# Changing a nanobody against a Trichomonas vaginalis KilA-N domain-containing protein

Target, the KilA-N domain-containing protein: MEKKLQAKDKSLQKRIPRSVPKGKEKNYKYMIYTEEMENEEDRDMVMLHLVRRNNKSFYDLAKIYKSDRNWFYRENLPISMTPNEDVKQIVQDTLPQTHYDIKGCTILTFKEDLPLLKEKITEYFDNFKQAE

Starting nanobody: DVQLVESGGGLVQPGGSLRLSCAASGDTIFISAMGWYRQAPGKQRELVATIGYSGSTNYADSVKGRFTISRDNAKNTVYLQMNSLRPEDTAVYYCNAQKLRVDVPRLDYWGQGTLVTVSS

Predicted structure:
């Protein structure tokens, strides 16, 4: 019992970075969440919504983040990243033009394409960390 | 623009079979559902069968068990196998394709039709 309380206290104390320089903070979160199509005949398709938020503004998405609509998530991203534009480019480089439509921060695609897109998007985010 | 080209219609005796084909071409981004409708003289156009991108199907009651819809997504082509044809199946058969885009109303595209006549 007492060991659990002490471990929790230590975890809280270590959450705040002590030496992060100003202007280099990694305080952005990125999520791609799904929306089901309204019509039954379109159930083979899905909309993907691309959102980047700082830590304070991400609170509005908490319900989606905790739900099965949360398809892809990363945190601690630097402000220098442009994930929305890069993810859109990945979709265009990965899928034939007959398999997607993009407007603003919304991507319409087929559910069967999601595993490949997730693989490529995951690779992008993993490789970005290595280059920093 | 989507262009739909039907083929396979003709004259057949009762109990016979025909296979209709419809190929979509042009701007075929997001052809979601494809299907067949028919219109007999003096009647309204009615649904025969539809098929979604993943192969889910829907049939009019009057054709269940006799007609089979199928789809080749690589060719953007839909097929209707019509077996055990009856005189009441006589109609012009129209191909339909539905196209989706982000924040745009669904668009329906229609072929010019192919005549199926079932007569002795």
């Amino acid at each position: 019992m007492e060991k659990k309380l002490q471990a929790k206290d230590k975890s809280l104390q270590k959450r705040i970075p002590r030496s992060v320089p100003k202007g280099k903070e990694k305080n952005y979160k990125y999520m791609i969440y799904t929306e089901e199509m309204e019509n039954e005949e379109d159930r083979d398709m899905v909309m993907l919504h691309l959102v980047r938020r700082n830590n304070k503004s991400f609170y509005d998405l908490a319900k989606i983040y905790k739900s099965d609509r949360n398809w892809f998530y990363r945190e601690n991203l630097p402000i220098s990243m442009t994930p929305n534009e890069d993810v859109k480019q990945i979709v265009q480089d990965t899928l034939p033009q007959t398999h997607y439509d993009i407007k603003g921060c919304t991507i319409l695609t087929f559910k069967e394409d999601l595993p490949l897109l997730k693989e490529k998007i995951t690779e992008y985010f993993d490789n970005f960390k290595q280059a920093e | 623009d989507v262009q739909l080209v039907e083929s396979g219609g003709g004259l057949v005796q009762p109990g016979g079979s025909l296979r209709l084909s419809c190929a979509a071409s042009g701007d075929t981004i997001f052809i979601s559902a494809m299907g067949w409708y028919r219109q007999a003289p003096g009647k309204q156009r009615e649904l025969v069968a539809t098929i979604g991108y993943s192969g889910s199907t829907n049939y009019a009651d009057s054709v269940k068990g006799r007609f089979t819809i199928s789809r080749d997504n690589a060719k953007n082509t839909v097929y209707l196998q019509m077996n055990s044809l009856r005189p009441e199946d006589t109609a012009v058969y129209y191909c339909n394709a539905q196209k989706l885009r982000v924040d745009v109303p669904r668009l329906d595209y229609w072929g010019q039709g192919t005549l199926v006549t079932v007569s002795s």

The target's site combines an acidic stretch (E41, D42, D44), exposed nonpolar side chains (M37, M45, L108, F110), and the segment from Q97 to K103. All structures and binding outcomes here come from computation, not measurement. Numbering runs sequentially along each chain, without an antibody scheme. Each mutant is compared with the template, the best design so far.

## L100M and R106G

Q: In CDR3, binder L100 rests on target D42 and M45, and R106 forms salt bridges with target E41 and D42. Suppose L100M and R106G were present. Would predicted binding be poorer?

A: Yes, poorer, with no reliable pose. Glycine cannot pair with the acids, a plausible cost. The template stays.

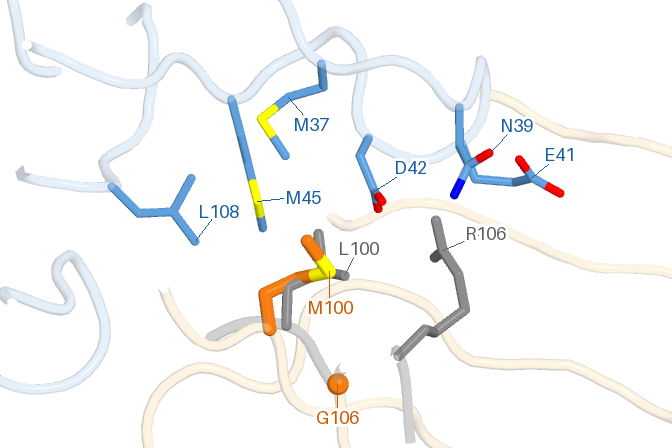
L100M and R106G near target E41, D42 and M45, with old side chains gray, new ones orange and target residues blue. The close-ups each come from a single predicted structure, whose polar contacts are dashed; the description keeps to bonds found in a majority of the models.

## L100V and R106G

Q: Had the same binder residues received L100V and R106G, would the modelled grip be firmer?

A: No, less firm, again without a dependable pose. The shared loss of arginine is suspect, though neither mutant isolates it. Both changes are dropped.

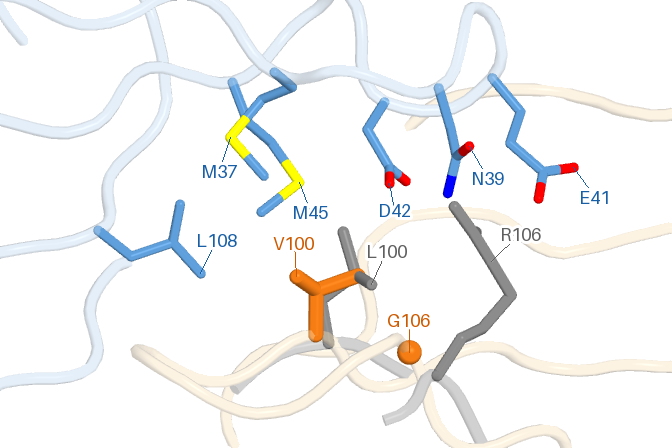
L100V and R106G near target E41, D42 and M45.

## S32N and Y53W

Q: Binder S32 (CDR1) hydrogen-bonds to target D42 and touches M45. Binder Y53 (CDR2) lies on target F110 and E112 and hydrogen-bonds to D44, H99 and E112. Do S32N and Y53W improve predicted binding?

A: No, it stays about the same. N32 adds a bond to the target's E41 backbone, while W53 swaps the bond to target H99 for packing. Gains and losses may cancel. The template stays.

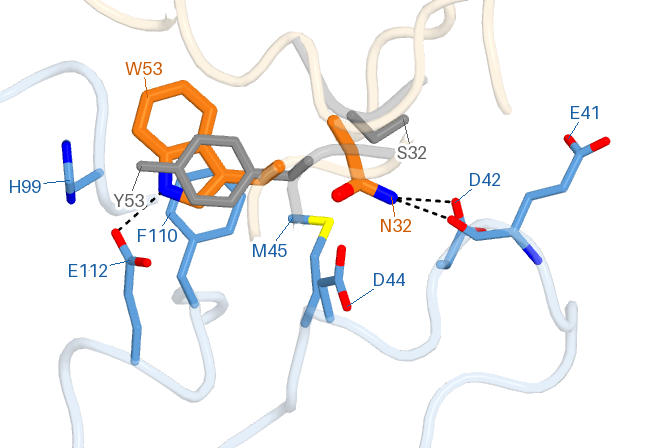
Y53W and S32N near target E41, D42, H99, F110 and E112.

## T28L and F30I

Q: In CDR1, binder T28 grazes target T98. Binder F30 bonds backbone to backbone with T98 and contacts target M45, H99, Y100, D101, L108, T109 and F110. Is predicted complex formation favored or disfavored by T28L and F30I?

A: Strongly favored. L28 still only grazes the target. I30 keeps the backbone bond and packs on target M45, H99, Y100 and L108, while binder I29 eases off T98. A compact side chain may seat the loop better, but the changes are not separated. This becomes the template.

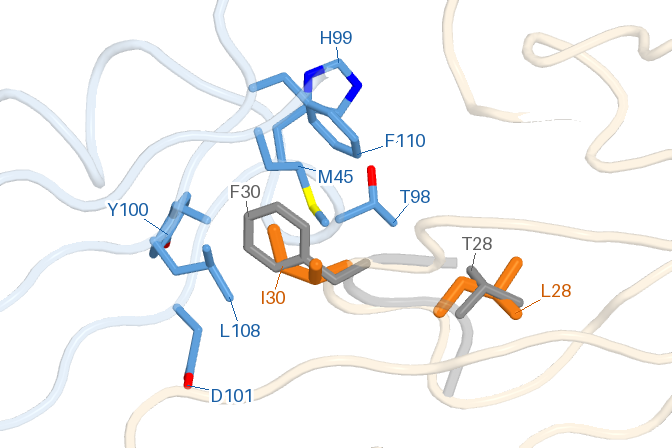
F30I and T28L near target T98, H99, Y100 and L108.

## Y53T and V102K

Q: Binder Y53 covers target F110. Binder V102 (CDR3) bonds through its backbone to target D101 and packs on D101, K103, T106 and L108. With Y53T and V102K, would predicted binding be poorer?

A: Yes, far poorer, and no pose is convincing. Threonine removes the ring, and lysine brings positive charge near target K103; either could hurt. The template stays.

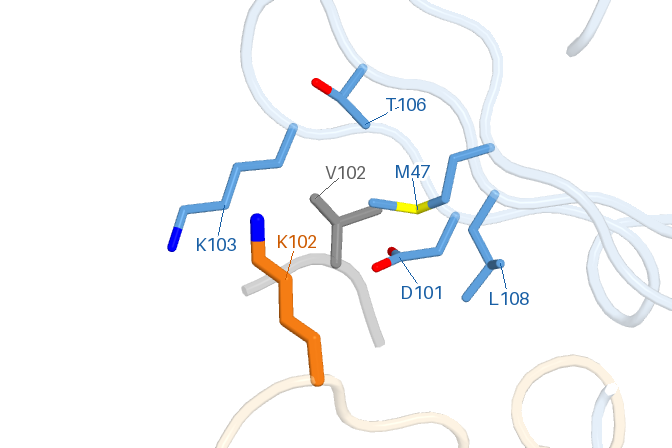
V102K, laid onto the template's pose, near target D101, K103, T106 and L108.

## Y53N and R101K

Q: Binder Y53 bonds to target D44, H99 and E112, and binder R101 (CDR3) forms a salt bridge with target D101. Had Y53N and R101K been made, would the modelled hold be firmer?

A: No, much less firm. N53 retains only target F110 and E112, and K101 loses the salt bridge. Binder S32 and S54 also lose bonds, although binder D103 gains a salt bridge with target K103. The shorter side chains probably lack reach. Neither is kept.

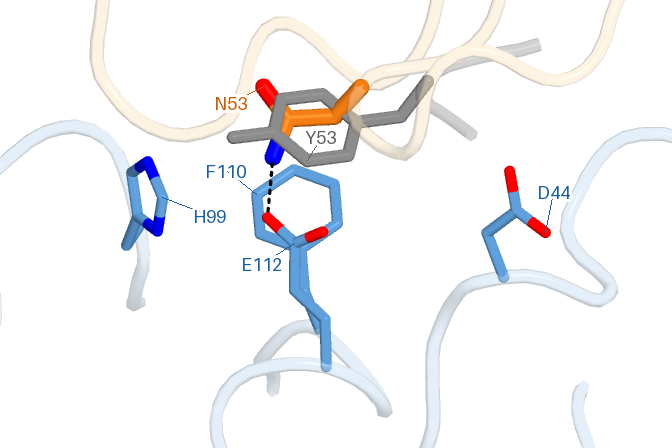
Y53N near target D44, H99, F110 and E112.

## G52F and R101Y

Q: Binder G52 (CDR2) skims target D44, and binder R101 pairs with target D101. Do G52F and R101Y raise predicted binding?

A: No, it falls sharply, leaving the pose uncertain. Phenylalanine may crowd CDR2, and tyrosine cannot form the salt bridge. The template stays.

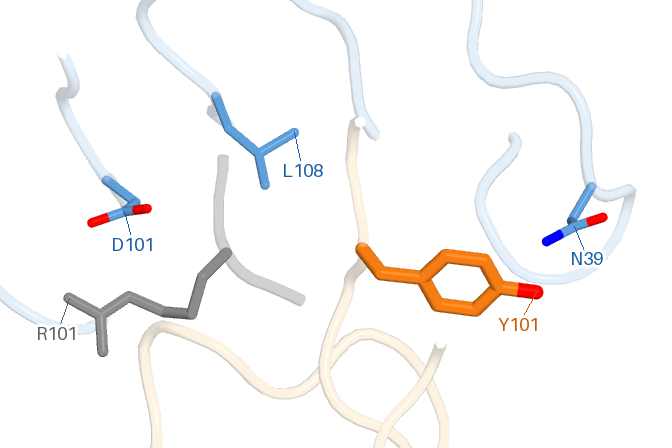
R101Y, laid onto the template's pose, near target N39, D101 and L108.

## R101I and V102D

Q: Binder R101 and V102 both engage target D101. Do R101I and V102D favor or disfavor the predicted complex?

A: They strongly disfavor it, and no trustworthy pose emerges. Removing a positive charge and adding a negative one beside the target's aspartate probably repels it. Both are discarded.

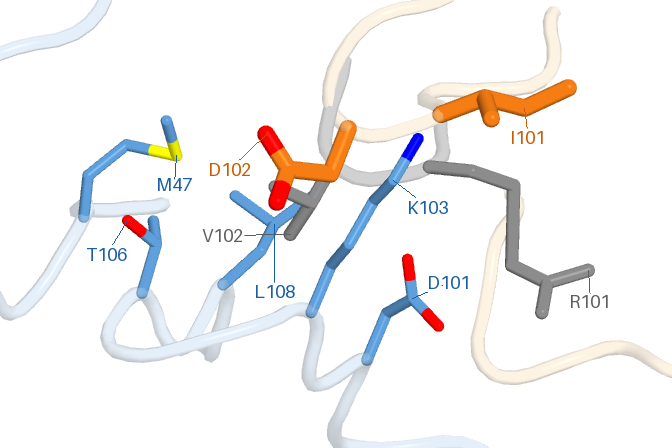
V102D and R101I, laid onto the template's pose, near target D101, K103 and L108.

## I30F and L100Y

Q: Binder I30 sits against target H99, Y100 and L108, and binder L100 against target D42 and M45. Suppose I30F and L100Y were present. Would predicted binding be poorer?

A: Yes, far poorer. F30 regains target T109 and F110, and the new tyrosine reaches target M37 and bonds to D42. However, binder S32 and Y53 lose bonds to target D42 and E112, and binder V102 leaves target L108. The added bulk may displace neighbors. The template stays.

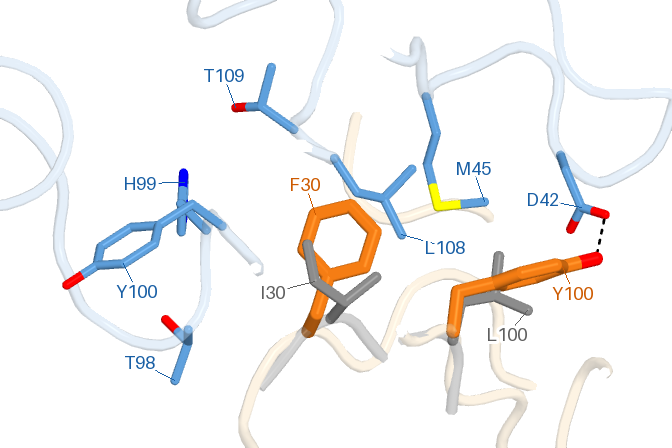
I30F and L100Y near target D42, M45, H99 and L108.

## S56T and L100F

Q: Binder S56 (CDR2) has no lasting target contact, while L100 lies on target D42 and M45. With S56T and L100F, would the modelled grip be firmer?

A: Yes, firmer. F100 extends to target M37, and T56 still makes no lasting contact. Binder I30, S32 and S54 shed some contacts. A ring against the methionines is the likelier explanation, though it is not tested alone. Both changes enter the template.

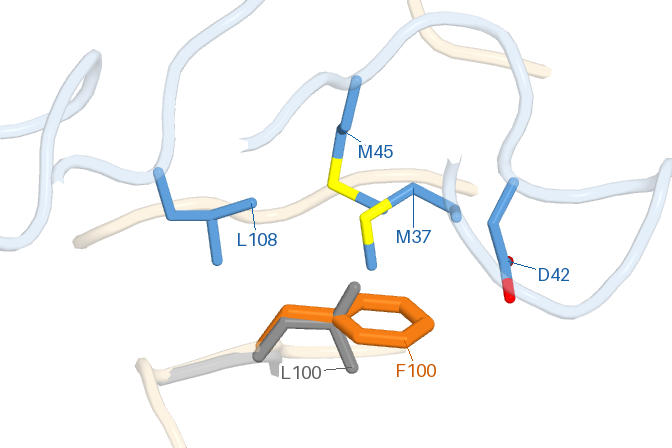
L100F near target M37, D42, M45 and L108.

## A33R

Q: Binder A33 (CDR1) has no consistent contact with the target. Does A33R improve predicted binding?

A: Yes, it goes up. R33 packs on target E41 and hydrogen-bonds to its backbone, and binder Y53 gains packing on target H99. A long, positive side chain plausibly suits this acidic stretch, even without a salt bridge. R33 joins the template.

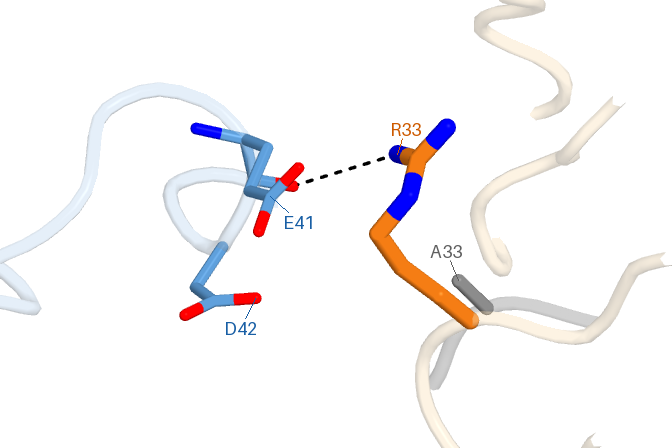
A33R near target E41 and D42.

## I29P

Q: Binder I29 (CDR1) lightly brushes target Q97, T98, Y100 and D101. Is the predicted complex favored or disfavored by I29P?

A: Disfavored. P29 no longer brushes target D101, and binder R33 loses its bond to target E41. Proline's restricted backbone may reshape CDR1. I29 stays.

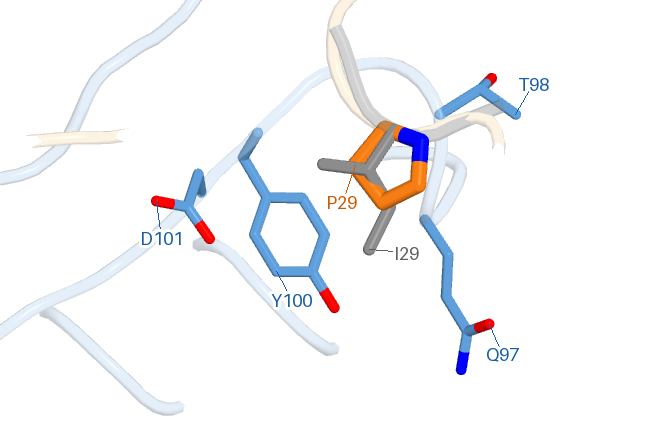
I29P near target Q97, T98, Y100 and D101.

## S32G and D103R

Q: Binder S32 touches target M45, and binder D103 (CDR3) rests on target K103. Would S32G and D103R make predicted binding poorer?

A: Yes, far poorer, with no settled pose. Arginine may repel the target's lysine, and glycine may loosen CDR1. The template stays.

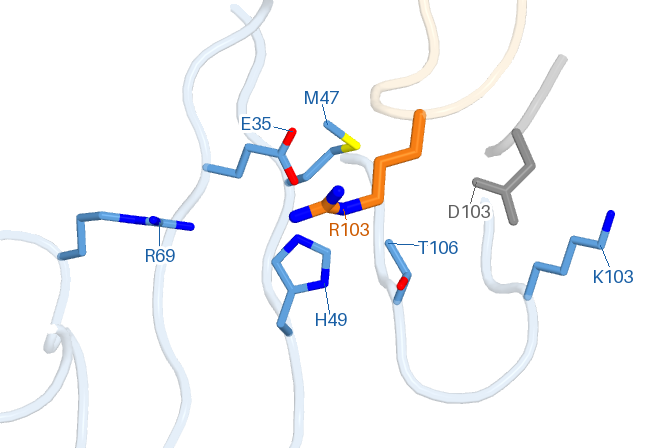
D103R, laid onto the template's pose, near target H49, R69, K103 and T106.

## F100Y and R101G

Q: Binder F100 covers target M37, D42 and M45, and binder R101 pairs with target D101. Had F100Y and R101G been made, would the modelled hold be firmer?

A: No, less firm. The tyrosine keeps the packing and bonds to target D42, but G101 loses the salt bridge. Binder V102 gains a backbone bond to target K103 as binder D103 leaves it. The lost charge pair may outweigh these gains. Neither change is kept.

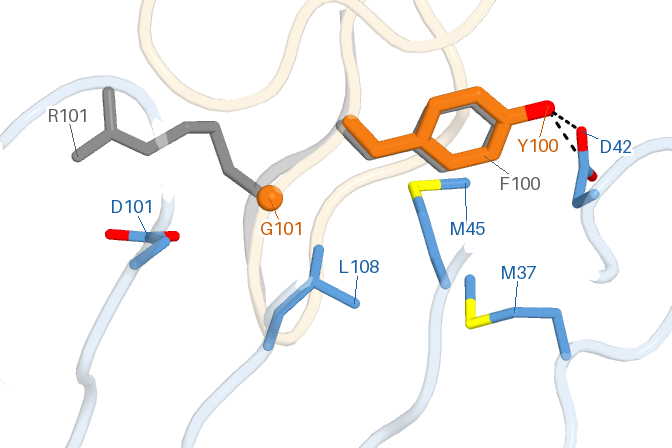
F100Y and R101G near target M37, D42, M45 and D101.

## L28H and I30A

Q: Binder L28 grazes target T98, while I30 bonds to its backbone and packs on target H99, Y100, L108 and F110. Do L28H and I30A raise predicted binding?

A: No, it drops steeply, and no pose is reliable. Alanine is probably too small for this patch, though histidine may contribute. The template stays.

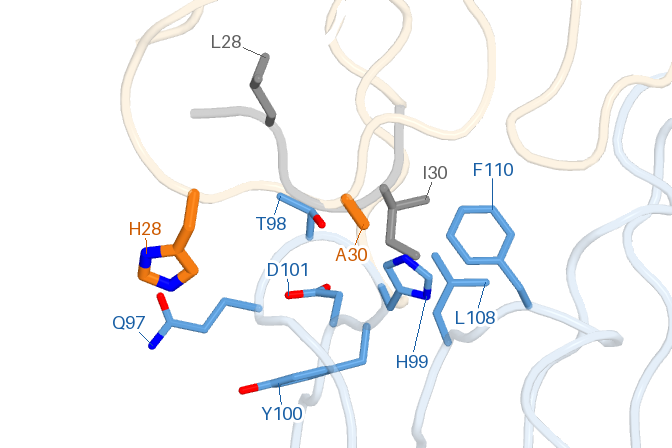
I30A and L28H near target T98, H99, Y100, L108 and F110.

## What this target wants from a binder

The best design carries T28L, F30I, A33R, S56T and L100F. It has a confidently modelled interface and is predicted to bind far better than the start.

Final nanobody: DVQLVESGGGLVQPGGSLRLSCAASGDLIIISRMGWYRQAPGKQRELVATIGYSGTTNYADSVKGRFTISRDNAKNTVYLQMNSLRPEDTAVYYCNAQKFRVDVPRLDYWGQGTLVTVSS

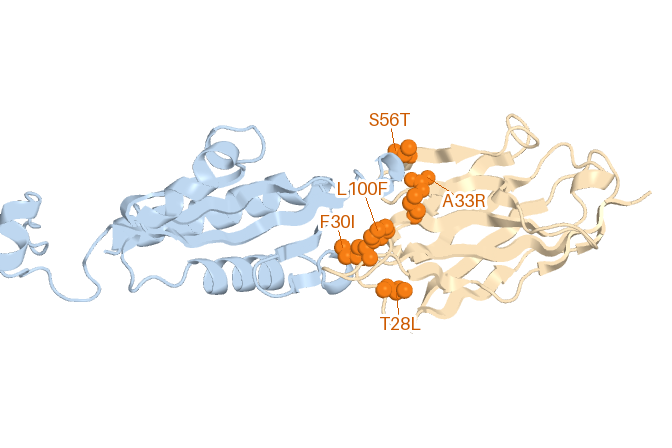
The final complex, with the target pale blue, the binder pale orange and side chains that differ from the start as orange spheres.

The predictions favor nonpolar side chains of fitting size: isoleucine at binder position 30 against target H99, Y100, L108 and F110, phenylalanine at 100 against target M37 and M45, and valine at 102 against target T106 and L108. Binder position 53 suits a large aromatic over target F110, and backbone bonds from binder 30, 53, 54 and 102 appear to anchor the loops.

They also favor arginines at binder 33 and 101, facing target E41 and D101, and aspartate at binder 103 beside target K103. Binder R106 is worth retaining, although its early salt bridges are absent from the final interface.

The predictions argue against proline at binder 29. Less certainly, because these changes come in pairs, they argue against small side chains at 30 or 53, glycine at 32, bulk at 52, tyrosine at 100, replacing R101, charge at 102 and arginine at 103.